# Fitting a helical minibinder to the strands and loops of a bacterial domain

A surface of strands and loops poses a mixed chemical problem. Nonpolar side chains lie beside hydroxyls, backbone groups and charges, and a binder has to cover the oily parts while compensating for any polar group it takes out of water. The target here is a bacterial Major tropism determinant N-terminal domain-containing protein, and its partner is an 89-residue minibinder.

Target sequence: MLIQFKRGNKVDLPILESGEPAFTTDTKNLYIGTGTENVQIAGDQTYTHIQSVPAMVWTVTLPEWFKEHPGVVITDSAGTQVFGEVNYSYPVVTLSFAAPFGGQAHFN

Starting binder: SNPEIEPLEATLEQLENHVFNDRIGERVGKGAVKIIEEEIRESRNRRKRRELRRVLRKFERFLEEEEKDKDELMELLRELIEILKKFEN

Predicted complex (target, then binder):
């Protein structure tokens, strides 16, 4: 007996019914619906925060489904890794630095 | 316009209603000290330098405190921003 999930491109994914699974064939992610949104339950769990305005503190609110203590890699605008203090208070991650700068925080 | 004002205002906004601890306070305070020292070094305005040195001493005292108080830090940041805006022209 073969059981297959609904599948197609991410852009074509409808809001799934509660408990309905789907697989995105282009992005290779697995989702389950709640009836009002689609929750990714497998594939890469990544989130990128972009800080366009330089600041000594970056306050990042993680997506609702994200894990509580993701790893974070912080890069400046040139792509160089920088280091700051990381404070976790789910769903918020606070990054603090001894100088203002902009860049990106990559969570996974 | 002074390019340090926007980052300081953004930092102040991020501190408001968010998590705070001694490490965040120390990082921000040290960053503010560096900004103030550079502004003093670059300024030819004696009145501006005098006001900046006054607030610099307040940040230095803040950094010496064993426990960092968020409201104190935010007030110091507002004072610094006001000084920079006052001499922005």
């Amino acid at each position: 007996m073969l059981i297959q999930f609904k599948r197609g491109n991410k852009v074509d994914l409808p809001i799934l019914e509660s408990g309905e699974p789907a697989f995105t064939t282009d992005t290779k992610n697995l989702y389950i619906g709640t009836g009002t949104e689609n929750v990714q339950i497998a594939g890469d769990q990544t989130y990128t925060h972009i800080q366009s305005v330089p600041a000594m503190v970056w306050t990042v609110t993680l997506p609702e489904w994200f894990k509580e203590h993701p790893g974070v890699v912080i890069t400046d605008s040139a792509g160089t890794q920088v280091f700051g203090e990381v404070n976790y208070s789910y769903p918020v991650v606070t990054l603090s630095f001894a100088a203002p700068f902009g860049g990106q925080a990559h969570f996974n | 316009s002074n390019p340090e004002i926007e980052p300081l205002e953004a930092t102040l906004e991020q501190l408001e209603n968010h998590v705070f601890n001694d490490r965040i306070g120390e990082r921000v305070g040290k960053g503010a000290v560096k900004i103030i020292e550079e502004e003093i070094r670059e300024s030819r305005n004696r009145r501006k330098r005098r006001e900046l040195r006054r607030v610099l001493r307040k940040f230095e005292r803040f950094l010496e405190e064993e426990e960092k108080d968020k409201d104190e830090l935010m007030e110091l940041l507002r004072e610094l921003i006001e000084i920079l805006k006052k001499f922005e022209n």

The starting binder meets the target with helix 1, helix 2 and the loop between them. Each step is compared with the parent sequence, meaning the best design up to that point. All structures and effects described here are model predictions, and none has been checked by experiment.

## Helix 1 and the target's loop-to-strand junction

Step 1 makes the change Thr11Val, and predicted binding is reduced. Binder Thr11, in helix 1, rests against target Met56 and forms a hydrogen bond to its backbone. Valine has nearly the same shape but no hydroxyl, so the missing bond is a likely cause. The variant has no reliable pose in which to check this, and threonine stays.

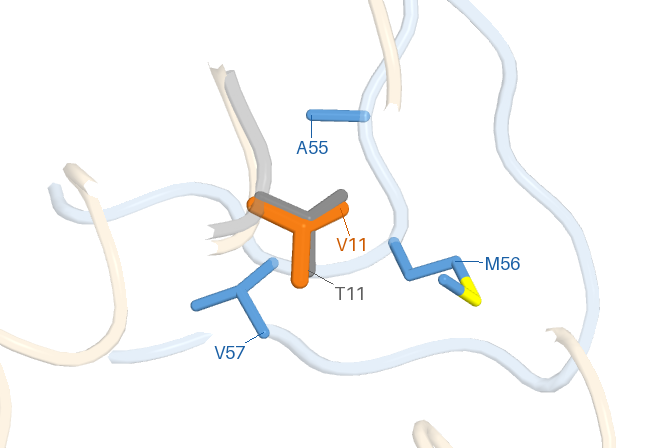
Thr11Val laid onto the parent's pose near target Ala55, Met56 and Val57, with the old side chain gray, the new one orange and target residues blue. The close-ups each come from a single predicted structure, whose polar contacts are dashed; some don't hold up in repeat predictions, and the text doesn't count them.

Step 2, Pro7Tyr, is also expected to reduce affinity. Proline at this helix 1 position touches two target loop residues, Pro54 and Pro100. A large aromatic ring may not fit beside them, although the tyrosine variant cannot be placed with confidence.

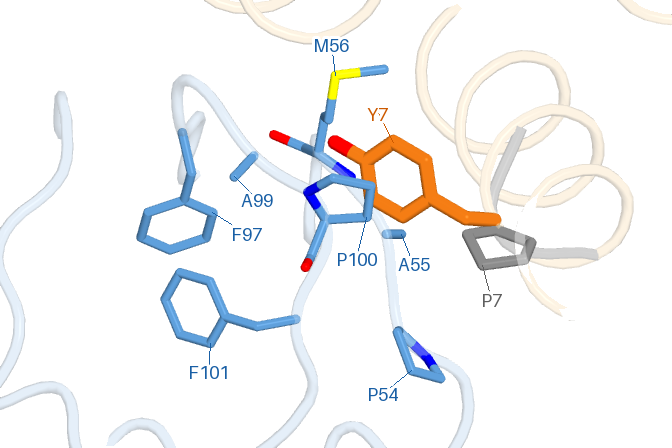
Pro7Tyr superimposed on the parent's pose, among target residues including Pro54, Met56, Phe97 and Pro100.

With Gln14Tyr in step 3, computed binding goes down. Binder Gln14, further along helix 1, lies against target Val57 and makes hydrogen bonds to the side chain and backbone of target Thr59. Tyrosine's contacts are uncertain. Either its bulk or the loss of the amide could be responsible, and this step cannot separate them.

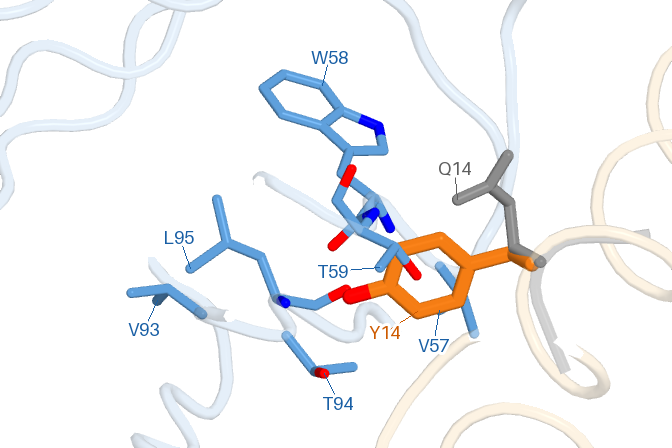
Gln14Tyr laid onto the parent's pose, with target Val57, Trp58, Thr59 and Thr94 nearby.

Step 4 tries Gln14Ala, and predicted binding is improved. Alanine keeps the contact with target Val57 while giving up the hydrogen bonds to Thr59. Those bonds appear dispensable, which makes bulk the likelier problem for tyrosine. A small side chain may let the helix sit more comfortably against the strand, and alanine also favors helical structure. Ala14 joins the parent sequence.

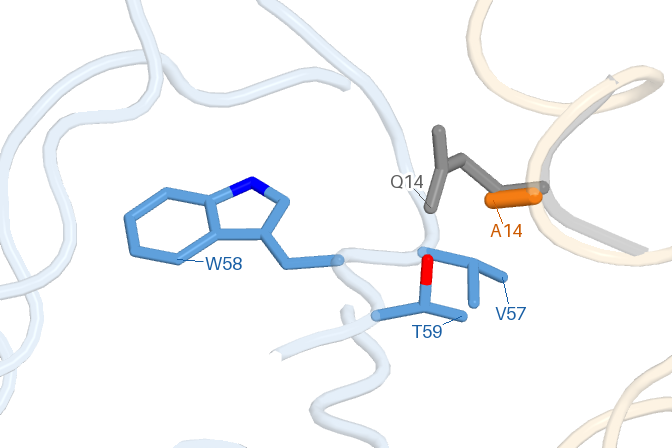
Gln14Ala beside target Val57, Trp58 and Thr59.

Step 5 combines Glu6Lys and Thr11Glu, a pair predicted to be very harmful. In the parent, binder Glu6 leans on target Val53 and Thr11 bonds to the backbone of target Met56. The variant has no dependable placement. Putting a carboxylate where that hydroxyl sits is plausibly costly, in keeping with step 1, but the charge reversal at position 6 may contribute.

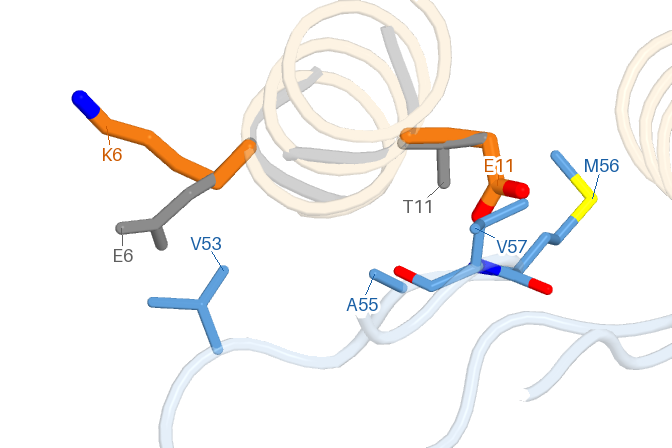
Thr11Glu and Glu6Lys overlaid on the parent's pose, with target Val53, Ala55, Met56 and Val57.

## The contact faces of the two helices

Arg27Tyr, in step 6, lowers computed binding. From helix 2, binder Arg27 lies along target Glu85, Ser96 and Phe97 and forms a salt bridge with Glu85. Tyrosine replaces a flexible cation with a rigid neutral ring. Lost charge and poor shape are both possible explanations, and the modelled pose is too uncertain to decide between them.

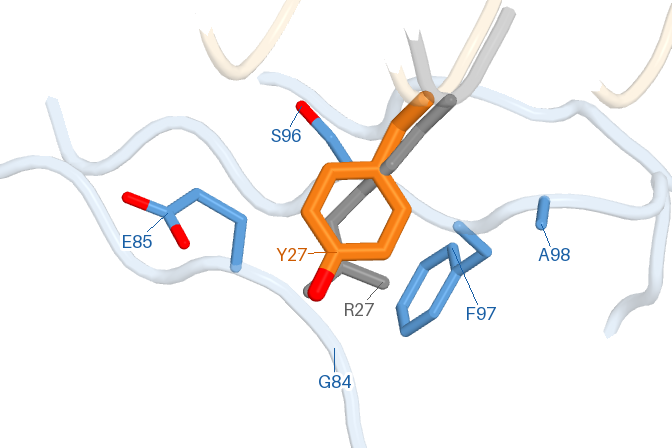
Arg27Tyr near target Glu85, Ser96, Phe97 and Ala98.

Step 7 pairs Glu6Ala with Ala10Thr and leaves predicted binding essentially unchanged. Both helix 1 positions touch target Val53 in the parent. Afterwards Ala6 only grazes it, while Thr10 keeps that contact and reaches target Ala55 as well. A small loss may offset a small gain, or neither change may matter much. The pair is not carried forward.

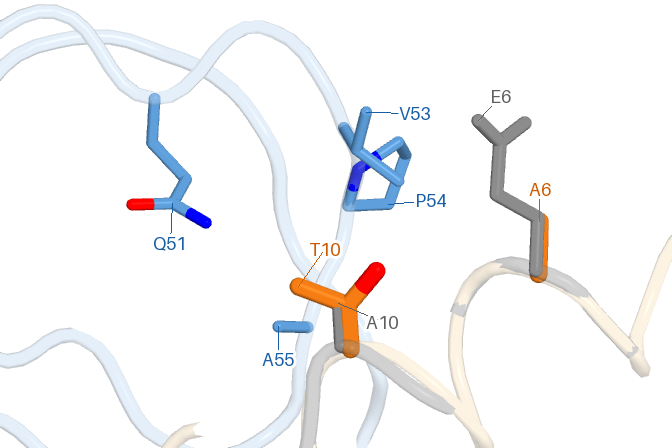
Ala10Thr and Glu6Ala with target Gln51, Val53, Pro54 and Ala55.

In step 8, Pro7Val is expected to reduce affinity sharply. The parent's fit against target Pro54 and Pro100 gives way to an unreliable pose. Being small and nonpolar is evidently not enough here. Valine branches right next to the backbone, which may suit neither the start of the helix nor the space beside the target's rings.

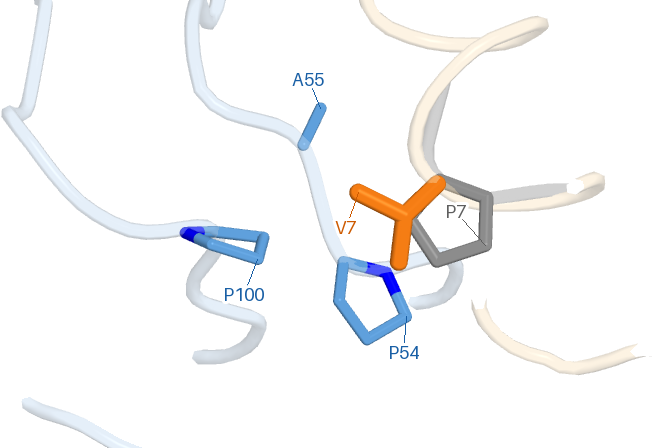
Pro7Val beside target Pro54, Ala55 and Pro100.

Step 9 introduces Leu15His, and computed binding goes down steeply. Binder Leu15, in helix 1, makes a hydrophobic contact with target Val57. Where histidine would sit is unresolved, but its flat, polar ring is probably a poor substitute against a side chain that offers no hydrogen bond.

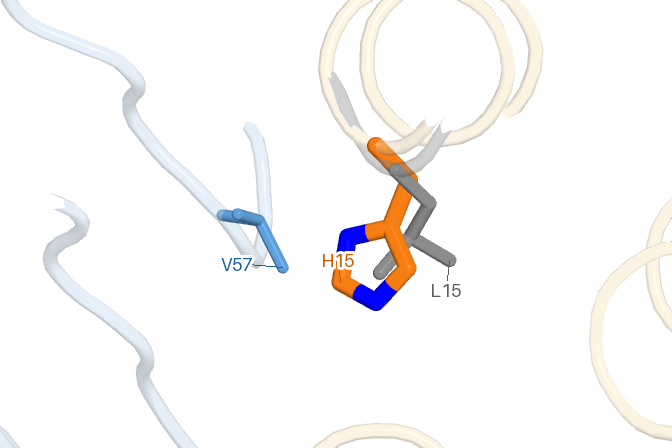
Leu15His laid onto the parent's pose next to target Val57.

Step 10 makes Ala14Gln and Asn21Ser together, and predicted binding is reduced. The first change reverses step 4 beside target Val57. The second shortens a binder loop residue that forms a hydrogen bond with target Asn87. No trustworthy pose emerges, and since the reversal alone could explain the decline, the value of Asn21 remains open.

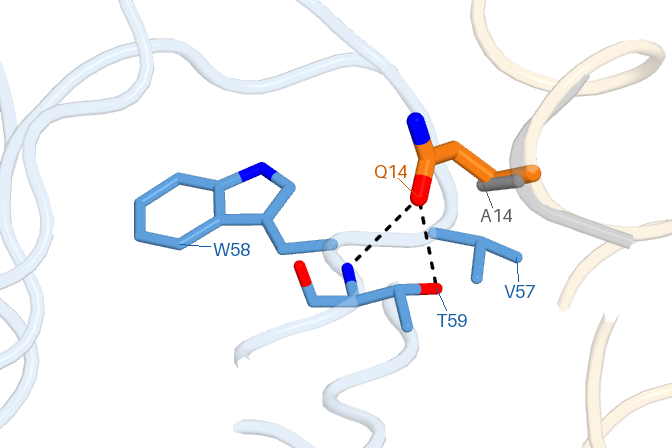
Ala14Gln with target Val57, Trp58 and Thr59.

Val28Trp, in step 11, is predicted to be strongly harmful. Binder Val28 reaches from helix 2 to target Met56, the residue that Thr11 meets from helix 1. Tryptophan probably overfills this shared space, though its own contacts cannot be assigned.

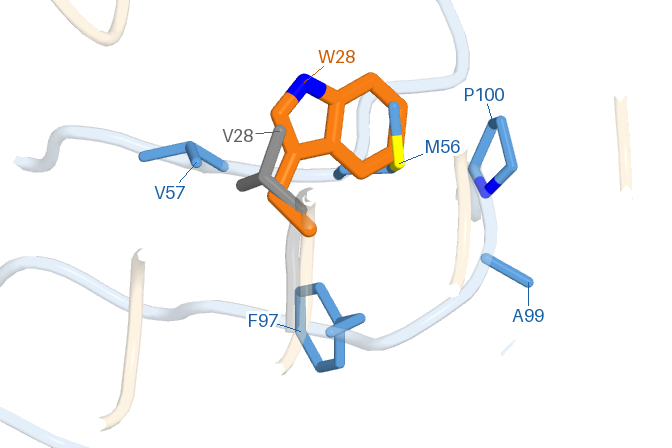
Val28Trp superimposed on the parent's pose, near target Met56, Val57, Phe97 and Pro100.

## The connecting loop and its flanking helices

Step 12, His18Ile, is expected to enhance affinity. Histidine in the binder's loop touches target Thr59, and isoleucine keeps that contact while extending to target Thr94. Threonines carry methyl groups as well as hydroxyls, so a branched hydrocarbon may cover these strand residues better than an imidazole does. Ile18 joins Ala14 in the parent sequence.

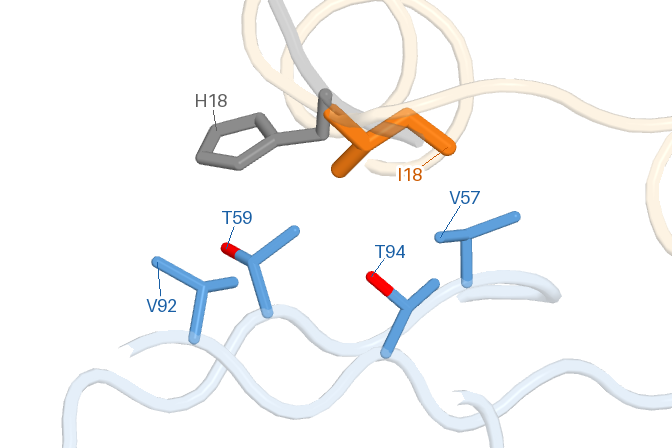
His18Ile among target Val57, Thr59, Val92 and Thr94.

With Ala10Leu in step 13, predicted binding is greatly reduced. Binder Ala10 sits against target Val53, and the leucine variant finds no convincing pose. Threonine is tolerated here in step 7, albeit alongside Glu6Ala, so the position may have room for modest growth but not for leucine's longer reach.

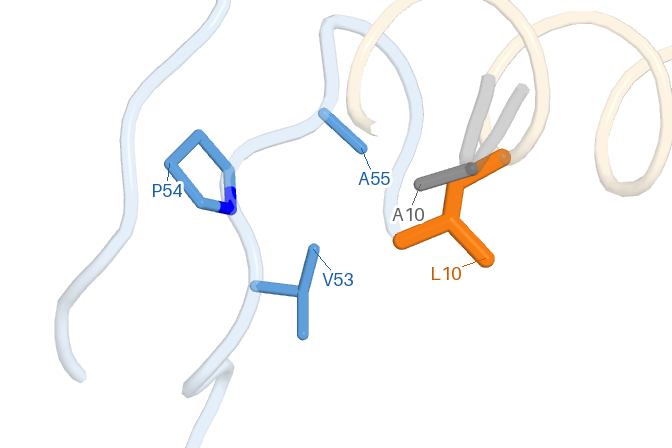
Ala10Leu beside target Val53, Pro54 and Ala55.

Step 14 makes Ile24His, and computed binding falls a long way. In the parent, this helix 2 isoleucine lies across target Asn87, Thr94 and Ser96. Those polar neighbors might seem to invite histidine, yet the variant cannot be positioned reliably. Isoleucine probably supplies a close fit, whereas a buried histidine would need well-aligned partners to repay its loss of water.

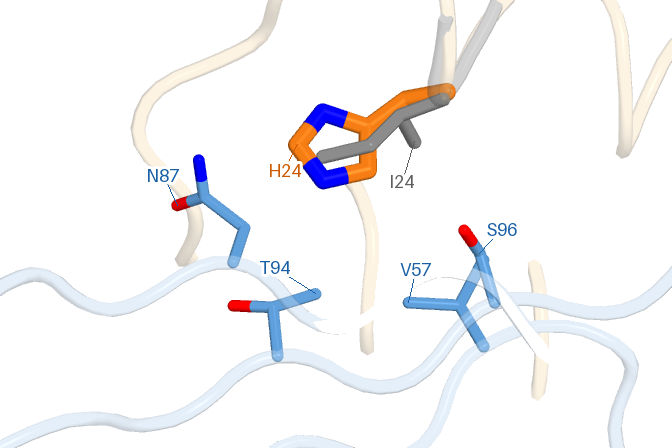
Ile24His with target Val57, Asn87, Thr94 and Ser96.

## Around target Met56 and the proline-bearing loops

Pro7Lys, in step 15, is predicted to be harmless, with no clear gain. Lysine touches target Pro54 and Pro100 just as proline does, presumably through its methylene chain. A slender, flexible residue may fit where tyrosine and valine do not, although those were tried in earlier parents. Pro7 is retained.

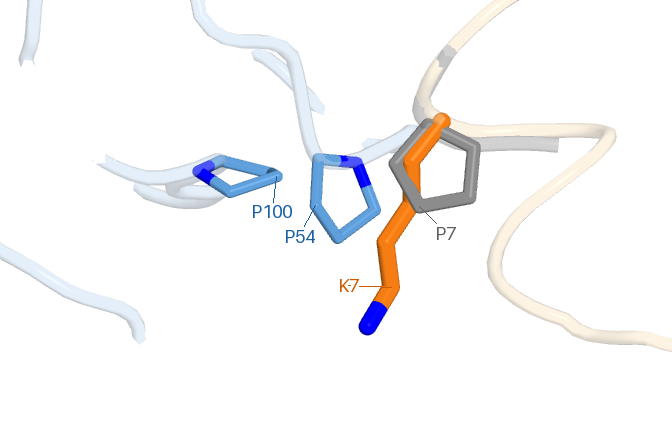
Pro7Lys next to target Pro54 and Pro100.

Step 16 tries Val28Tyr, which is expected to reduce affinity substantially. Valine's contact with target Met56 is again replaced by an uncertain arrangement. With tryptophan and tyrosine faring alike, the simplest inference is that this position lacks room for a large aromatic ring.

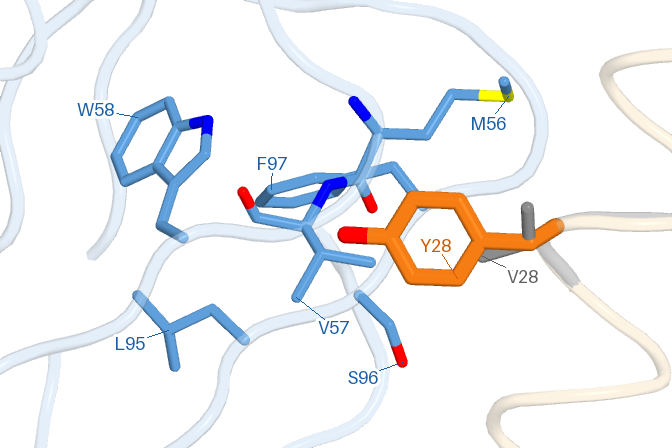
Val28Tyr laid onto the parent's pose, with target residues including Met56, Val57, Ser96 and Phe97.

Step 17 combines Arg27Ile and Ala32Leu in helix 2, and computed binding goes up. Ile27 gives up the salt bridge and the contact with target Ser96, but still touches target Glu85 and Phe97 and adds Ala98. Leu32 settles against target Met56, which alanine scarcely reaches. Better nonpolar coverage plausibly outweighs the lost charge pair, but neither change can be credited alone. Both enter the parent sequence.

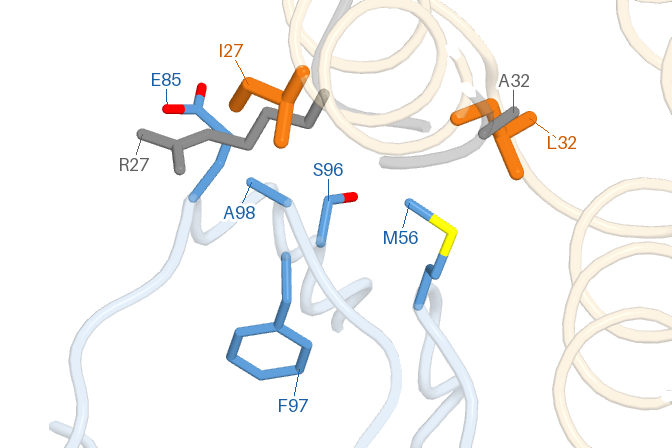
Arg27Ile and Ala32Leu with target Met56, Glu85, Ser96, Phe97 and Ala98.

In step 18, Glu4Met is predicted to be helpful. Binder Glu4, early in helix 1, has no persistent target contact, and methionine only brushes target Pro100. Elsewhere, binder Ile35 gains a contact with target Met56. A subtle shift in seating is possible, but the local contacts do not explain the gain. Met4 is kept.

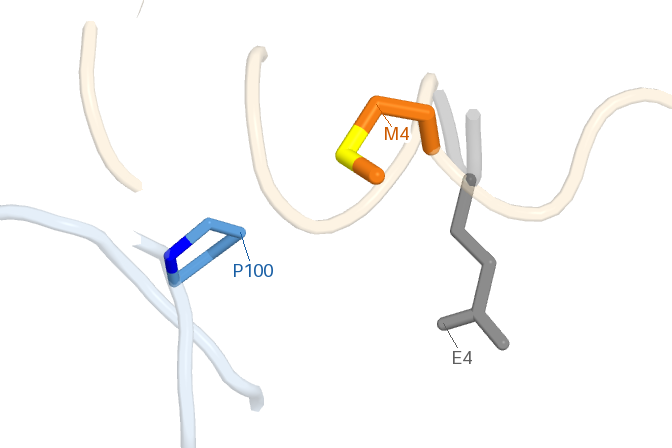
Glu4Met near target Pro100.

## The interface as a whole

The best design is the product of step 18, carrying Glu4Met, Gln14Ala, His18Ile, Arg27Ile and Ala32Leu. Its predicted binding is greatly improved over the start, and its interface is modelled with moderate confidence.

Final binder: SNPMIEPLEATLEALENIVFNDRIGEIVGKGLVKIIEEEIRESRNRRKRRELRRVLRKFERFLEEEEKDKDELMELLRELIEILKKFEN

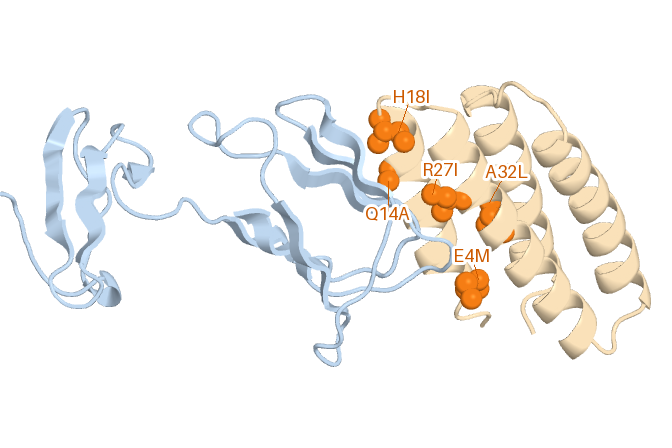
The whole final complex, with the target pale blue, the binder pale orange and side chains that differ from the start as orange spheres.

The predictions favor a binder that surrounds target Met56 with aliphatic side chains, here Val28, Leu32 and Ile35, while Thr11 supplies a hydrogen bond to its backbone. Around target Val57 they favor a small residue at binder position 14, leucine at 15 and isoleucine at 18, which also reaches target Thr94. Hydrocarbon suits the more polar stretch too: binder Val19 meets target Ser89, Ile24 meets Asn87, and Ile27 spans Glu85, Phe97 and Ala98. Binder Arg23 keeps a salt bridge to target Glu85, though no step tests its worth, and Ile27 and Leu32 are supported only as a pair. Methionine is preferred to glutamate at binder position 4, for unclear reasons.

On the binder, the predictions disfavor tyrosine at positions 7, 14 and 27, large aromatics at 28, leucine at 10, histidine at 15 or 24, and loss of the hydroxyl at 11. Position 7 accepts proline or lysine but not valine. Overall, the modelled site rewards closely sized aliphatic side chains arranged around a preserved backbone hydrogen bond.